Engineer: Which surface of the target does the binder cover?

Analyst: The target is an acylphosphatase from Bacillota, and the binder, a nanobody, covers the exposed face of a helix and the loops nearby. Structures and outcomes here are all model predictions, with nothing measured.

Engineer: The target sequence is MVLRYHMLVSGLVQGVGFRYFVWQNALRLHLTGWVKNLDSGDVELEAEGPADQLDTFIKQVEKGSRFSRVEFVKVDAIEPTHSHSFEILN

The starting nanobody, numbered sequentially rather than by an antibody scheme, is QVQLVESGGGLVQPGGRLRLSCAASGFTSLPNGMQWYRQSPGTERELVAAILMNSPFTDYGDSVKGRFTISRDNAKTTVYLEMNSLKPEDTATYYCSAFLNGRDYWGRGTQVTVSS

What does F57R do in the binder's CDR2?

Analyst: It underperforms the starting design in silico by a wide margin. Phe57 rests against the target's Arg19, Ile88 and Asn90, whereas the arginine mutant cannot be placed with confidence. A positive charge near Arg19 is probably a poor substitute for a ring against Ile88.

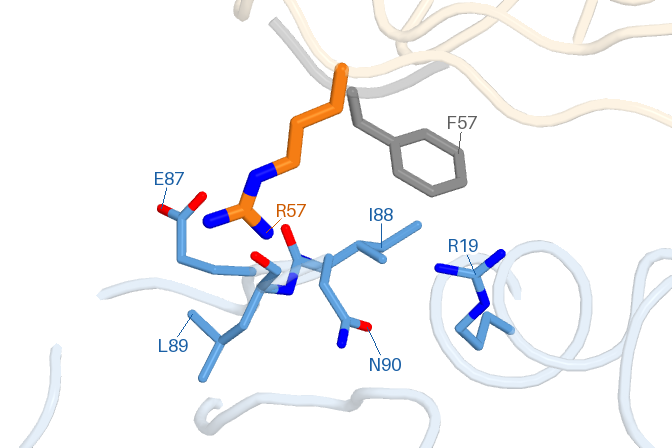
F57R laid onto the earlier design's pose near target Arg19, Ile88 and Asn90, with the old side chain gray, the new one orange and target residues blue. Throughout, dashed lines are the polar contacts of just the one model drawn; the text counts only contacts that most of the models share.

Engineer: And G33F, in CDR1?

Analyst: This mutant is expected to be a much weaker binder. Gly33 only grazes the target's Tyr20 and Trp23, and phenylalanine leaves no reliable pose. The gap may be too small for a ring.

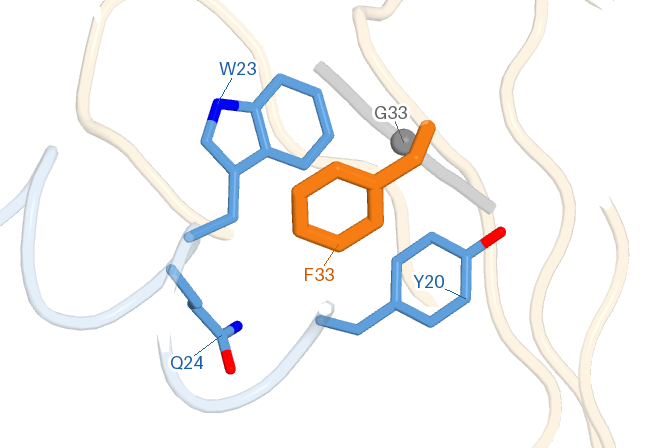
G33F with target Tyr20, Trp23 and Gln24.

Engineer: How does D59Y fare in CDR2?

Analyst: It greatly outperforms the start in silico and becomes the best design so far. Asp59 forms a salt bridge with the target's Arg19. Tyr59 instead lies against Val16 and Gly17 in a target loop, and the binder's Phe57 now reaches Tyr20. Covering that loop with a flat ring seems worth more than the charge pair.

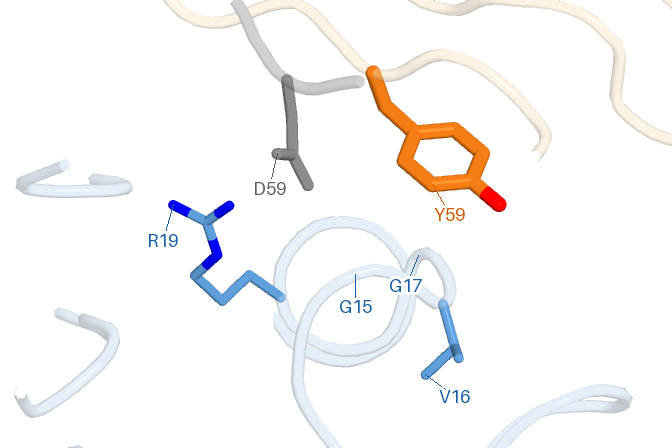
D59Y with target Val16, Gly17 and Arg19.

Engineer: What about Y59H together with D104Y in CDR3?

Analyst: A much weaker binder is expected than the best design so far, with no trustworthy pose. The pair removes both the tyrosine covering the target loop and Asp104's salt bridge to the target's Arg28, so neither replacement can be blamed alone.

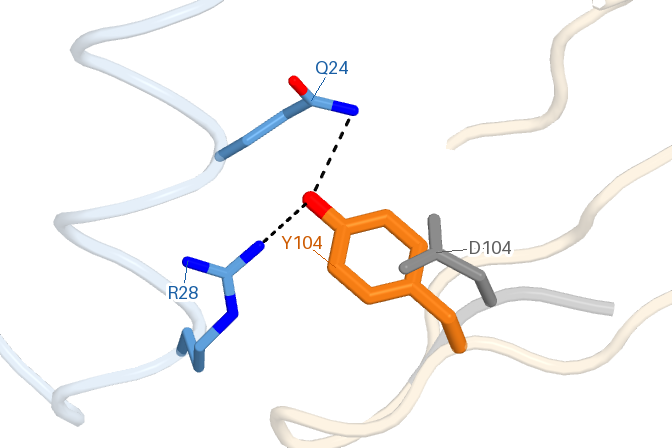
D104Y with target Gln24 and Arg28.

Engineer: What happens with Q35V in CDR1?

Analyst: In silico, it underperforms heavily. Gln35 both touches and hydrogen-bonds to the target's Tyr20. The valine mutant's placement is uncertain, but its short, nonpolar side chain could not make that bond.

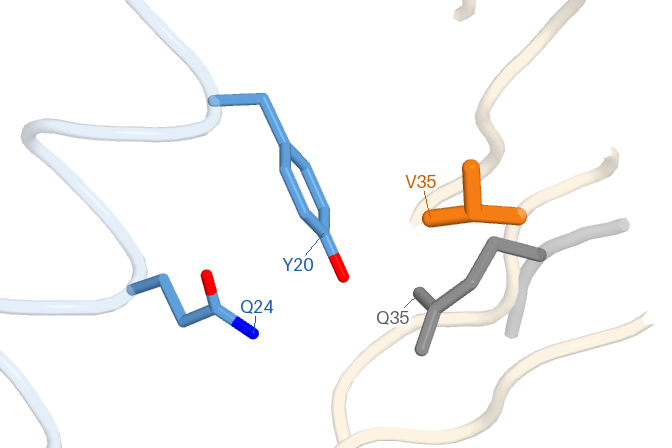
Q35V with target Tyr20 and Gln24.

Engineer: And L52I, in CDR2?

Analyst: It is expected to be a stronger binder and is carried forward. Like leucine, Ile52 sits against the target's Tyr20, Trp23 and Ile88, while a salt bridge from the binder's Glu44 to the target's Arg66 disappears. The contacts don't explain the gain, though isoleucine's branching may fit this hydrophobic patch better.

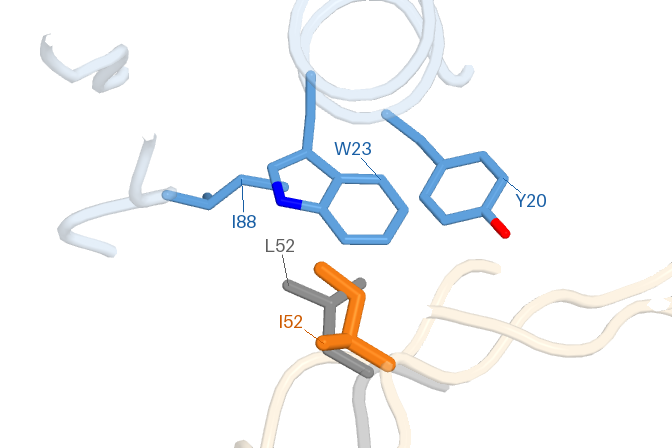
L52I with target Tyr20, Trp23 and Ile88.

Engineer: What does F99W do in CDR3?

Analyst: It underperforms by a long way in silico. Phe99 lies along the target helix, across Trp23, Gln24, Leu27 and Arg28. Tryptophan yields no dependable pose, perhaps because its larger ring system cannot fit there.

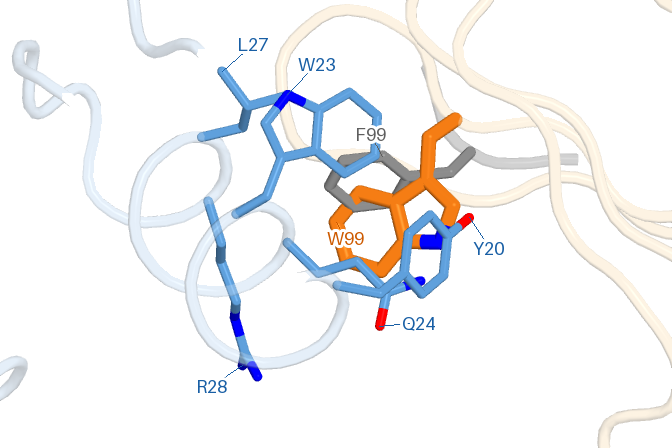
F99W with target Trp23, Gln24, Leu27 and Arg28.

Engineer: How about N32D with G33A, both in CDR1?

Analyst: Together they outperform the best design so far in silico, and both are kept. Asp32 touches the target's Trp23 and Leu27, as asparagine does, while Ala33 settles against Tyr20 and Trp23, which glycine only brushes. The binder's Gln35 gains a hydrogen bond to Gln24, and its framework Leu47 meets Tyr20. A methyl group may fill the gap nicely, but the credit belongs to the pair.

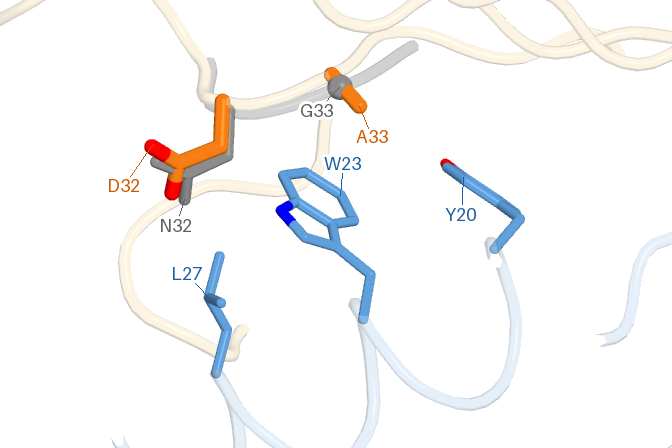
N32D and G33A with target Tyr20, Trp23 and Leu27.

Engineer: And F99N?

Analyst: Expect a far weaker binder. In place of phenylalanine's broad contact with the helix, Asn99 merely skims the target's Tyr20, Gln24 and Arg28, and the binder's Gln35 no longer nestles against Tyr20. Taken with tryptophan, this suggests a need for a nonpolar ring of just phenylalanine's size.

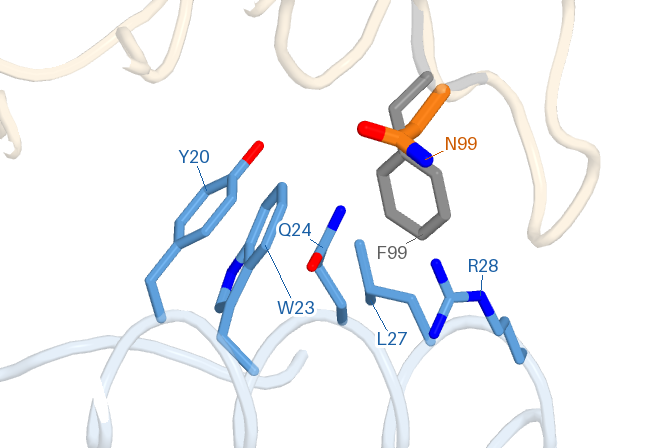
F99N with target Tyr20, Trp23, Gln24, Leu27 and Arg28.

Engineer: What comes of Q35H?

Analyst: It underperforms sharply in silico. His35 still touches and hydrogen-bonds to the target's Tyr20, but the bond to Gln24 is gone, as is the binder's Leu47 contact with Tyr20. Glutamine's flexible amide seems to link these helix residues in a way that neither histidine nor valine can.

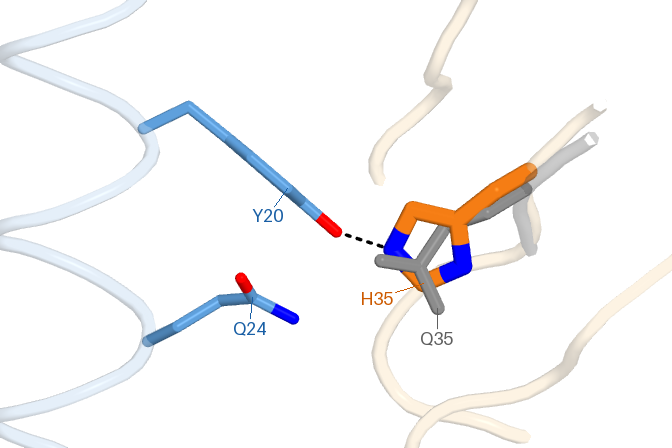
Q35H with target Tyr20 and Gln24.

Engineer: What about I52F with D104G?

Analyst: That mutant is expected to be a much weaker binder, and its pose is unresolved. Phenylalanine could crowd isoleucine's place by the target's Tyr20, Trp23 and Ile88, and glycine cannot pair with Arg28. Either or both may be responsible.

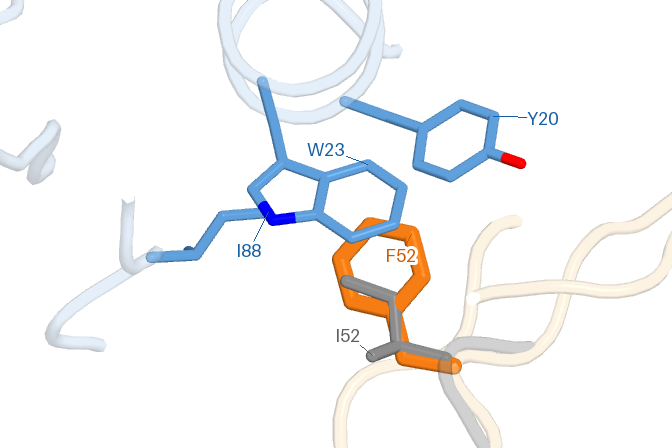
I52F laid onto the earlier design's pose, with target Tyr20, Trp23 and Ile88.

Engineer: How does G102N fare in CDR3?

Analyst: In silico, it underperforms by a large margin. Gly102 makes only glancing contact with the target's Leu27 and Arg28, whereas Asn102 leans on Arg28 and hydrogen-bonds to His30. Those added contacts don't account for the drop; the loop may depend on glycine's backbone freedom.

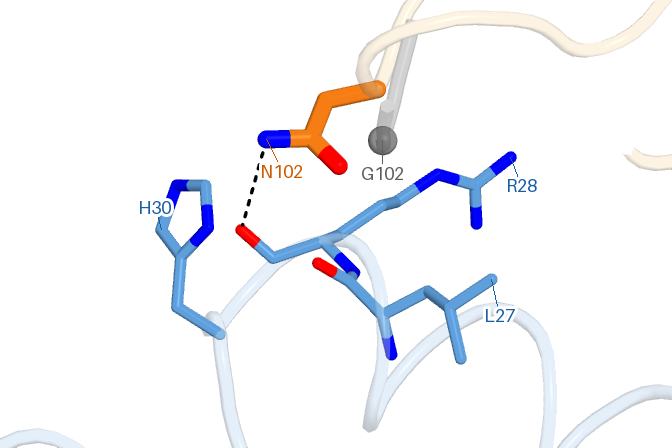
G102N with target Leu27, Arg28 and His30.

Engineer: And Y59M with D104Y?

Analyst: A far weaker binder is expected. Met59 touches the target's Gly17 and Tyr20 but leaves Val16. Tyr104 lies against Gln24 and hydrogen-bonds to it and Arg28, replacing the salt bridge. The binder also loses close contact from Gln35 to Tyr20 and from Phe99 to Arg28. The new bonds apparently don't compensate, though the two replacements can't be separated.

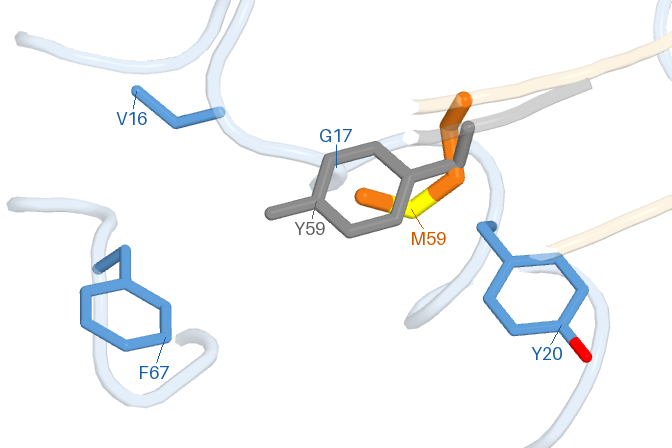
Y59M with target Val16, Gly17 and Tyr20.

Engineer: What if I52L and Y59D restore those starting residues?

Analyst: The mutant underperforms the best design so far in silico. Leu52 keeps isoleucine's partners, but Asp59 only brushes the target's Gly17 and Tyr20, without regaining its salt bridge to Arg19. That agrees with the earlier gains from isoleucine and tyrosine individually.

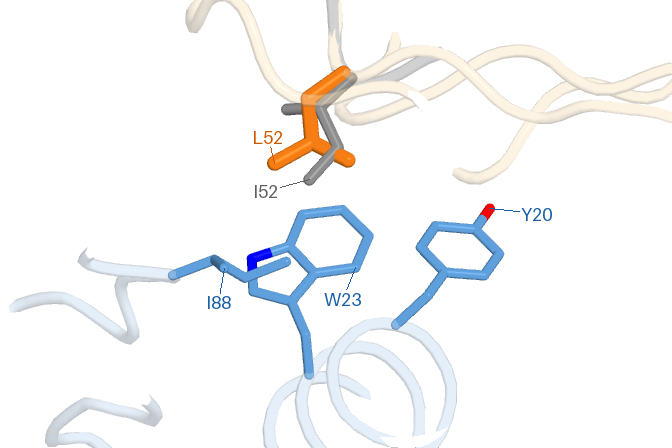
I52L with target Tyr20, Trp23 and Ile88.

Engineer: And Y59S alone?

Analyst: It is expected to be a much weaker binder. Ser59 scarcely reaches the target's Gly17 and Tyr20, leaving Val16 uncovered, and the binder's Leu47 loses Tyr20. Serine also has a hydroxyl, so tyrosine's ring and reach are likely what matter.

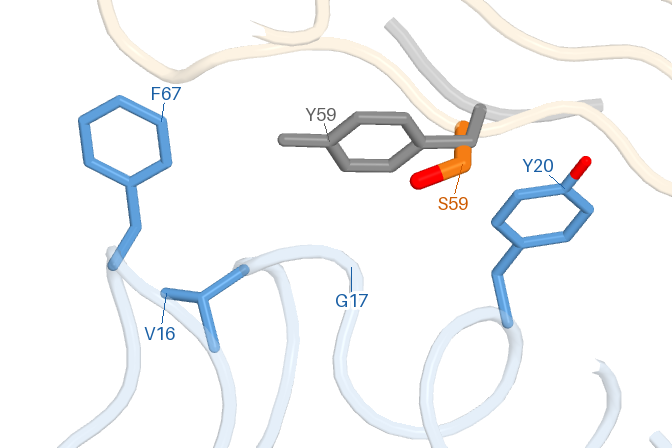
Y59S with target Val16, Gly17 and Tyr20.

Engineer: What do D32Q and D104E do together?

Analyst: They underperform in silico. Gln32 keeps the target's Trp23 but loses Leu27, while Glu104 preserves the salt bridge to Arg28. Both side chains are longer and may fit less well, but their separate effects are unknown.

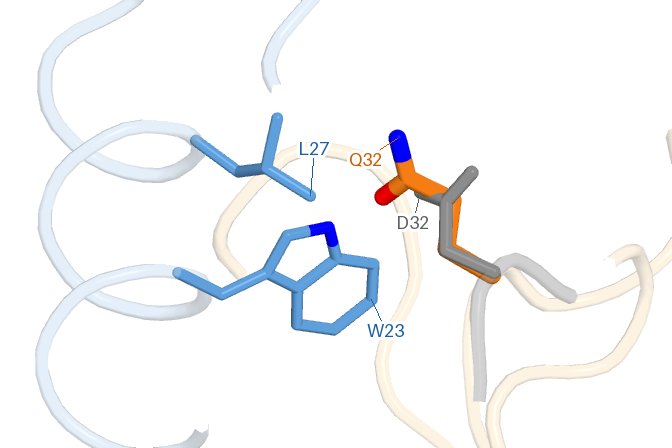
D32Q with target Trp23 and Leu27.

Engineer: Which design is best overall?

Analyst: The one carrying N32D, G33A, L52I and D59Y. It has a confidently modelled interface and is expected to be a much stronger binder than the start. Its sequence is QVQLVESGGGLVQPGGRLRLSCAASGFTSLPDAMQWYRQSPGTERELVAAIIMNSPFTYYGDSVKGRFTISRDNAKTTVYLEMNSLKPEDTATYYCSAFLNGRDYWGRGTQVTVSS

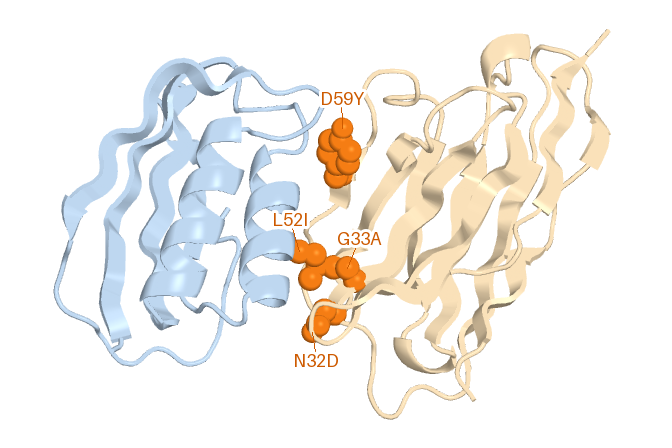
The whole final complex, target pale blue and binder pale orange, with side chains that differ from the start as orange spheres.

Engineer: So what does this target want from a binder?

Analyst: The predictions favor close, mostly hydrophobic cover of the target's Tyr20 and Trp23. On the binder, that means isoleucine at 52, phenylalanine at 57 and 99, and aspartate at 32 paired with alanine at 33, supported by Leu47 and Ala50. Tyrosine at 59 covers the target's Val16 and Gly17, near a hydrogen bond from the binder's Lys65 to the Gly15 backbone. Glutamine at 35 bonds to Tyr20 and Gln24. Aspartate at 104 pairs with Arg28, though it is never replaced alone.

The predictions disfavor oversized rings at 33 and 99, small polar residues at 59 and 99, arginine at 57, valine or histidine at 35, and asparagine in place of glycine at 102. Here, a snug fit appears to count for more than extra polar contacts.